# A nanobody against the helix and strand of an MpsC domain

A glycine sits in the exposed face of a helix on this target, leaving an open patch where a binder's side chains can lie close to the backbone. The target is the Na+-translocating membrane potential-generating system MpsC domain-containing protein from Cyanophyceae, and the binder is a 114-residue nanobody.

Target sequence: MEKQLYNLHPLKAPIENEVRRLFKIALGYELCQVECRVLESFDIVINVERRYSATESFLLQQCQPELAYDIGLTINQTLKGKLALSLIREFDLGVVEISLLEPATPRNFGLFVLIDRQPAKLSYLAGSK

Starting nanobody: QVQLVESGGGLVQVGGSLRLSCVVSGSVSNIFLMGWYRQAPGKRREMVADILKFGYKDYAGSVKGRFTISRDNAKKTSYLQMNNVKPEDTGVYYCRLYRGGSYWGQGTQVTVSS

Co-folded model of the target and the binder:
Amino acid sequence: MEKQLYNLHPLKAPIENEVRRLFKIALGYELCQVECRVLESFDIVINVERRYSATESFLLQQCQPELAYDIGLTINQTLKGKLALSLIREFDLGVVEISLLEPATPRNFGLFVLIDRQPAKLSYLAGSK
Amino acid sequence: QVQLVESGGGLVQVGGSLRLSCVVSGSVSNIFLMGWYRQAPGKRREMVADILKFGYKDYAGSVKGRFTISRDNAKKTSYLQMNNVKPEDTGVYYCRLYRGGSYWGQGTQVTVSS
């Protein structure tokens, strides 16, 4: 029972690519790593490792690590909003909630996406075997 | 059953202001995305503004700085404040609720006159 199931969710790669695209637009360079996992509940977990933005790097060089940290969290909150809109608009997903998972740092964090399980939208997720 | 009822449309002079409202009724909760779309005669329906439950907003470029979307989650209501309206803002404005698919209101006409 291991044939196509391990790499199977057709939303995994497209969502990972969209996350990369949104971060590249916002930060001006590519992410280090992104992994999307579609759970048995059809909820989605996205793990991100990113580089410092230019603003974060500058603040660290100026010995202002507390401000750099706050800016980093703000960047991630903004990208969360952009991603939520994209999941709804481009992927037609029934997003109920999207949240940053703890523990997190500005450069290493997870997103949890809670999906509405109405039959019409669940068939989109399931039919992509 | 879910119903979306728009109100506040009408005739407005160029440069004027108008406030649209959309009330969602029926057995629905946790409305994550509410939005406004518009359609001019002979054109496709286009996004005007979206607002997420946690307050993140997005606007079409043609309305940035002039329109403001807001929502009252307790009342299941969204608002579109239209300021400094232009003739190209003329059209039917539709409220949108997204929940595993799109739900649309019947629309409210906005006509900008000079």
């Amino acid at each position: 029972m291991e044939k196509q199931l391990y790499n199977l969710h057709p939303l995994k790669a497209p969502i990972e690519n969209e996350v990369r695209r949104l971060f590249k637009i916002a930060l001006g360079y590519e992410l280090c790593q992104v992994e999307c996992r579609v759970l048995e509940s059809f909820d989605i977990v996205i793990n991100v490792e990113r580089r410092y933005s230019a603003t974060e790097s500058f603040l660290l060089q100026q010995c202002q690590p507390e401000l750099a940290y706050d800016i980093g969290l703000t960047i991630n909150q903004t990208l969360k909003g952009k991603l939520a809109l994209s999941l709804i608009r481009e992927f037609d997903l029934g997003v109920v909630e999207i949240s940053l998972l703890e523990p997190a740092t500005p450069r290493n964090f997870g997103l949890f996406v809670l999906i509405d399980r109405q039959p019409a939208k669940l068939s989109y997720l399931a039919g992509s075997k | 059953q879910v119903q979306l009822v728009e109100s506040g449309g009408g005739l407005v002079q160029v440069g004027g202001s108008l406030r649209l409202s959309c009330v969602v009724s029926g057995s629905v909760s946790n409305i994550f995305l509410m939005g406004w779309y518009r359609q001019a005669p002979g054109k496709r329906r286009e996004m005007v503004a979206d607002i997420l439950k946690f307050g993140y907003k997005d606007y079409a470029g043609s309305v940035k700085g002039r329109f403001t979307i807001s929502r009252d989650n307790a009342k299941k209501t969204s608002y579109l404040q239209m300021n400094n309206v232009k003739p190209e803002d003329t059209g039917v404005y539709y409220c949108r609720l997204y929940r595993g698919g799109s739900y649309w209101g019947q629309g409210t006409q906005v006509t900008v006159s000079s």

Every binding outcome here is computed from predicted structures, and nothing is measured. Numbering runs sequentially along each chain, without an antibody scheme.

The glycine is target G81, and its helix continues through L85, I88 and R89, with a strand alongside from V96 to I98. The nanobody's CDR2 lies along the helix, while CDR1 reaches between helix and strand. Each mutant is compared with the parent sequence, meaning the best design so far.

## The margins of CDR1 and CDR2

Let's talk about N to L at position 30, in CDR1. It is predicted to hurt binding. Asparagine only grazes target V96, and leucine does no more. The nanobody shifts on the target, but the local contacts don't explain the loss.

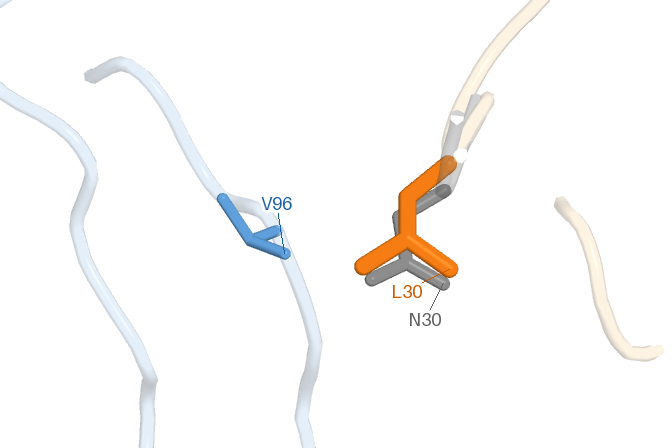
N to L at position 30 near target V96, with the old binder laid onto the new pose, the old side chain gray, the new one orange and target residues blue. These views use one predicted model apiece and draw its polar contacts as dashes; the text goes by what most predictions agree on, which may be fewer bonds.

The computed outcome for K to S at position 53, in CDR2, is a gain over the parent sequence. Neither side chain keeps a steady hold on the target, so the effect is probably indirect. Elsewhere, binder Y98 gains a hydrogen bond to the backbone of target V95, while binder L33 loses its packing against target I88. S53 is carried forward.

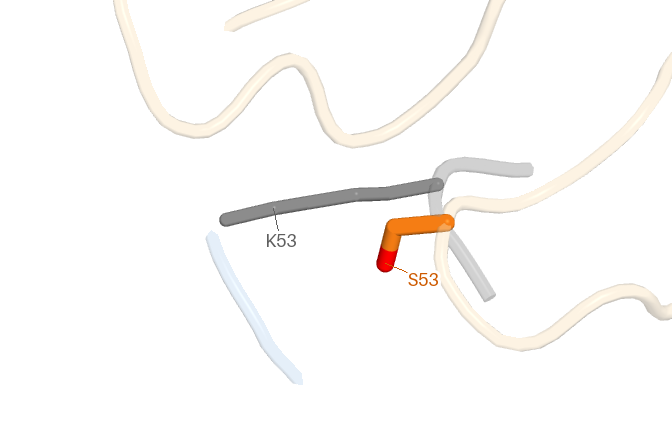
K to S at position 53, with no target residue close enough to draw.

## Around target I88 and the neighbouring strand

The outcome of Y to I at position 98, in CDR3, is a predicted loss of binding. The tyrosine lies against target I88, G94 and V95 and hydrogen bonds to the backbone of L93 and V95. Isoleucine keeps only the I88 contact, though that need not be why it fares worse. The swap is dropped.

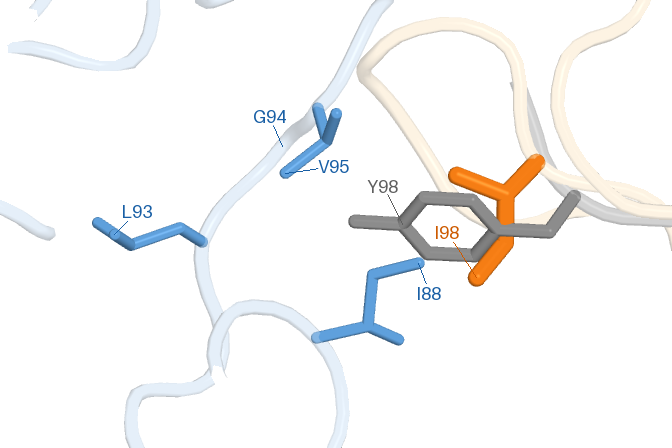
Y to I at position 98, with target I88, L93, G94 and V95.

In modelled binding, F to Y at position 32 makes the nanobody far inferior to the parent sequence. This CDR1 phenylalanine nestles between target A84 and I88 on the helix and the stretch from V95 to I98. With tyrosine, the nanobody can't be placed reliably. Perhaps the added hydroxyl is hard to accommodate in such a close, largely nonpolar space.

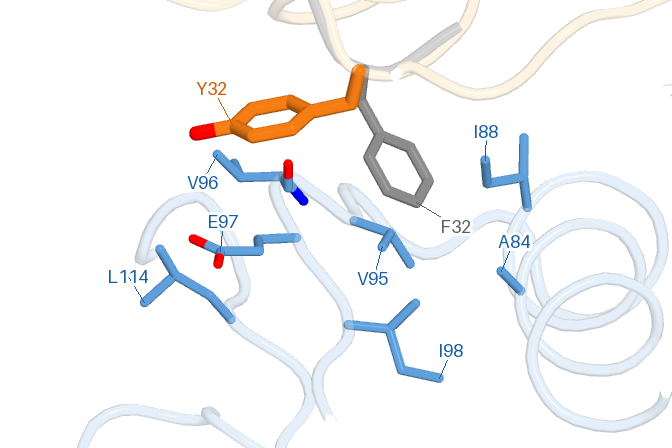
F to Y at position 32, laid onto the earlier pose, with target A84, I88, V95 to I98 and L114.

F to S at position 32: a large predicted impairment. Again no dependable binding arrangement emerges. Serine is small and polar, and presumably cannot replace the ring's hydrophobic packing across helix and strand. The parent sequence keeps F32.

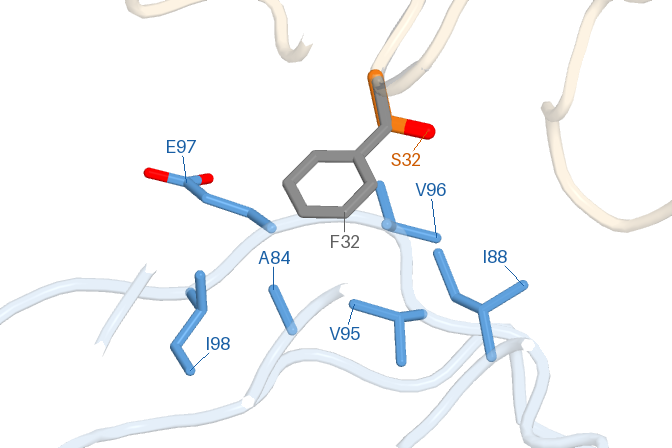
F to S at position 32, laid onto the earlier pose, with target A84, I88 and V95 to I98.

Now take Y to V at position 98. It is predicted to help binding greatly, and V98 joins the parent sequence. Like isoleucine, valine keeps target I88 and gives up the tyrosine's other contacts, so those hydrogen bonds appear dispensable. The smaller branched side chain may let CDR3 settle more comfortably, but the contacts don't explain why such similar residues diverge.

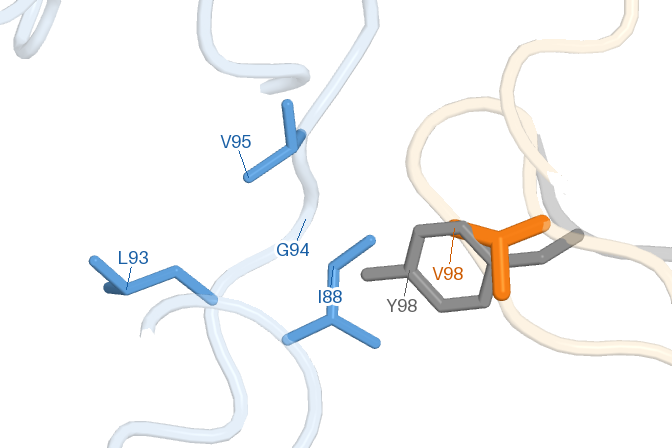
Y to V at position 98, with target I88, L93, G94 and V95.

## The helix face and its flanks

Against the parent sequence, the computed result for F to L at position 54 is a large loss. This CDR2 ring covers target K80 and G81 and reaches I98, and with leucine the complex has no trustworthy geometry. A broad, flat ring probably suits the surface over the glycine in a way that hydrophobicity alone cannot match.

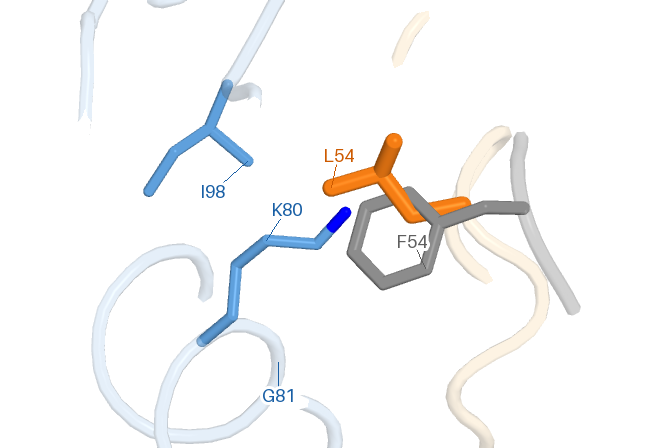
F to L at position 54, laid onto the earlier pose, with target K80, G81 and I98.

The outcome of combining F to S at position 32, D to Y at position 58 and G to D at position 100 is a large loss of predicted binding. In the parent sequence, F32 spans helix and strand, CDR2's D58 rests on target L85 and forms a salt bridge with R89, and CDR3's G100 makes a backbone-to-backbone hydrogen bond with target V95. The mutant finds no convincing placement. Serine at 32 is damaging alone in an earlier background, so we learn little about the other swaps.

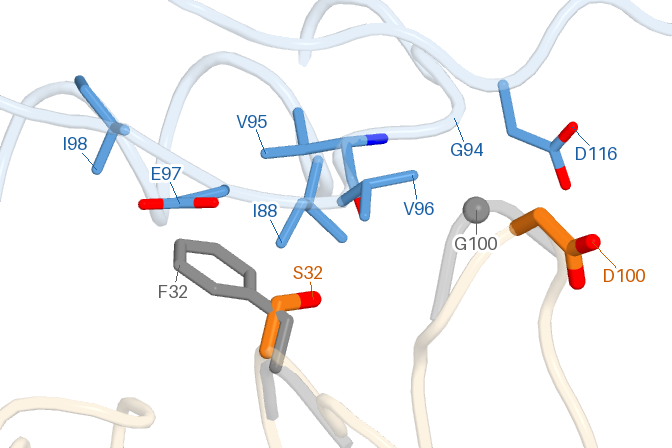
F to S at position 32 and G to D at position 100, laid onto the earlier pose, with target I88, G94 to I98 and D116.

For expected binding, Y to F at position 56 leaves the nanobody on par with the parent sequence. Either ring at this CDR2 position lies along target T78, G81, K82 and L85, which suggests that the ring matters more than the hydroxyl. Y56 stays.

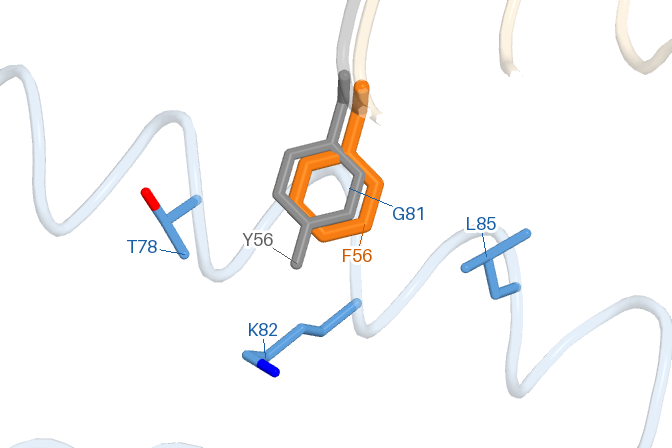
Y to F at position 56, with target T78, G81, K82 and L85.

F to L at position 32, K to I at position 57 and G to R at position 101, together: a predicted improvement. Leucine holds target V95 and V96 but lets go of A84, I88, E97 and I98. Position 57 in CDR2 has no steady contact before or after. In CDR3, G101 brushes target D116, and the arginine brushes Q118 as well. Its positive charge might suit the nearby aspartate, but the contacts don't account for the gain, and no single swap can take the credit. All three are carried forward.

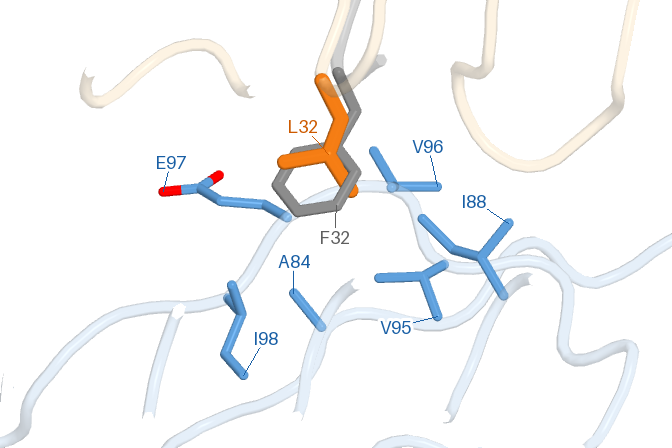
F to L at position 32, with target A84, I88 and V95 to I98.

Let's turn to F to E at position 54. It hurts modelled binding. Glutamate only skims target K80 and loses G81 and I98, although binder L33 now settles against target L85 and I88. As with leucine here, the missing ring is the likely cost, and a negative charge near the lysine doesn't appear to repay it.

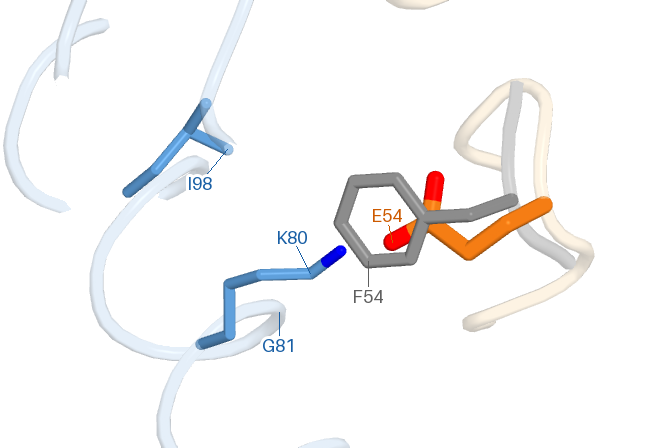
F to E at position 54, with target K80, G81 and I98.

## Around target L85 and R89

The computed outcome for N to L at position 30, L to F at position 33 and L to F at position 52, set against the parent sequence, is a large loss. Beforehand, N30 has no stable contact, L33 in CDR1 lightly touches target L85 and I88, and L52 in CDR2 sits against G81 and L85. The mutant can't be positioned with confidence. The new rings may crowd the helix, but leucine at 30 is already suspect, and the effects can't be separated.

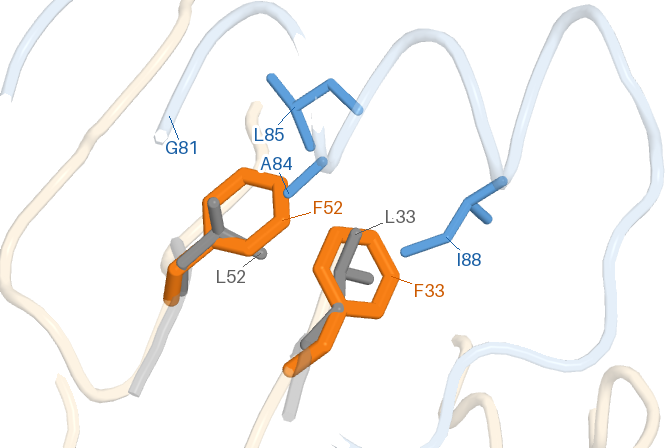
L to F at positions 52 and 33, laid onto the earlier pose, with target G81, A84, L85 and I88.

The result of L to Q at position 52 is a large predicted loss of binding. Leucine covers target G81 and L85, whereas glutamine yields no reliable complex. Burying a polar amide against this nonpolar patch would probably strip away its water without supplying hydrogen bond partners.

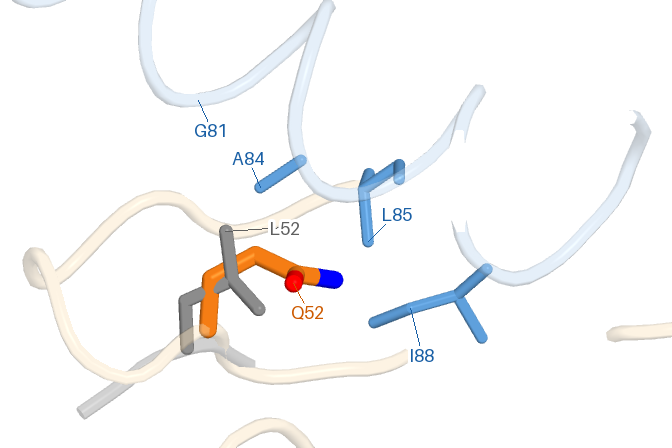
L to Q at position 52, laid onto the earlier pose, with target G81, A84, L85 and I88.

In predicted binding, D to G at position 58 makes the nanobody inferior to the parent sequence. The aspartate's packing against target L85 and its salt bridge to R89 dwindle to glancing contacts. That likely explains the loss, which new packing between binder L33 and target I88 doesn't offset. D58 stays.

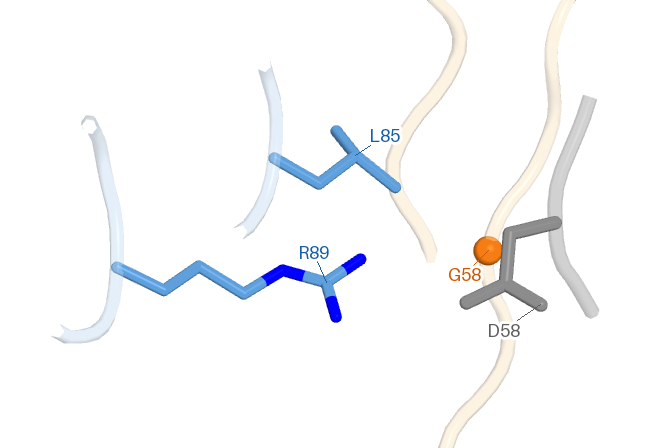
D to G at position 58, with target L85 and R89.

## The loop at target D116

R to E at position 101: a predicted wash. Arginine only brushes target D116 and Q118. Glutamate hydrogen bonds to Q118 but brings a like charge close to D116, and elsewhere the binder's framework M47 loses its packing against target R89. These effects may roughly cancel, and R101 stays.

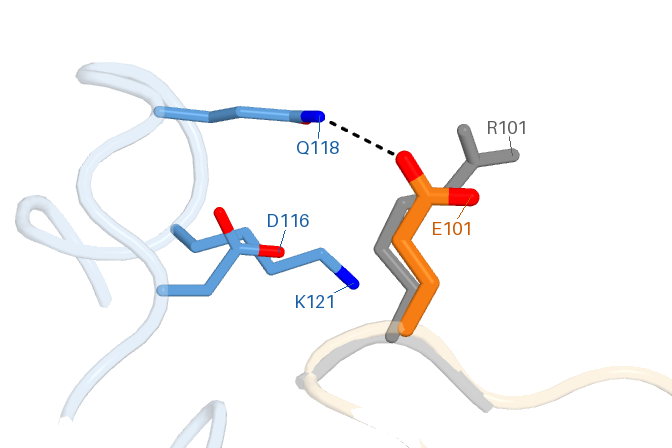
R to E at position 101, with target D116, Q118 and K121.

## The whole interface

The best design carries F to L at position 32, K to S at 53, K to I at 57, Y to V at 98 and G to R at 101. It is predicted to bind far better than the starting nanobody, with a confidently modelled interface.

Final sequence: QVQLVESGGGLVQVGGSLRLSCVVSGSVSNILLMGWYRQAPGKRREMVADILSFGYIDYAGSVKGRFTISRDNAKKTSYLQMNNVKPEDTGVYYCRLVRGRSYWGQGTQVTVSS

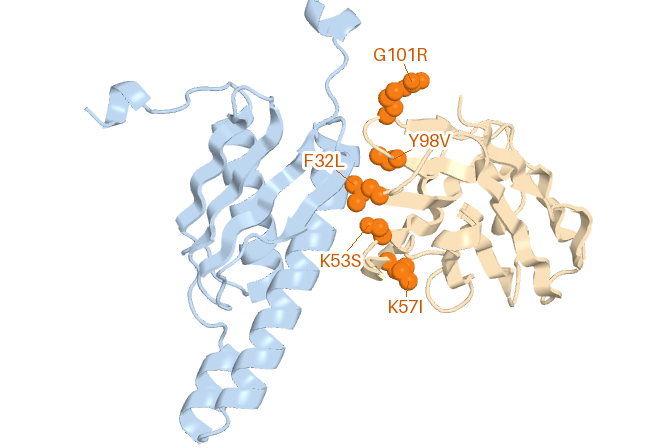
The final complex, with the target pale blue, the binder pale orange and side chains that differ from the start as orange spheres.

The predictions favor a binder that covers the helix around target G81 and L85 with nonpolar CDR2 side chains: leucine at 52, phenylalanine at 54 and either tyrosine or phenylalanine at 56. They also favor acidic partners for target R89, supplied by binder D58 and D50, with M47 packed alongside, although of these only position 58 is varied.

Toward the strand, they favor valine at binder position 98 against target I88, and a hydrophobic residue at 32, either phenylalanine or, with its accompanying swaps, leucine. Binder G100 adds a backbone hydrogen bond to target V95, while position 101 accepts either charge. The predictions argue against serine or tyrosine at 32, glutamine at 52, leucine or glutamate at 54, glycine at 58, leucine at 30 and, despite its resemblance to valine, isoleucine at 98.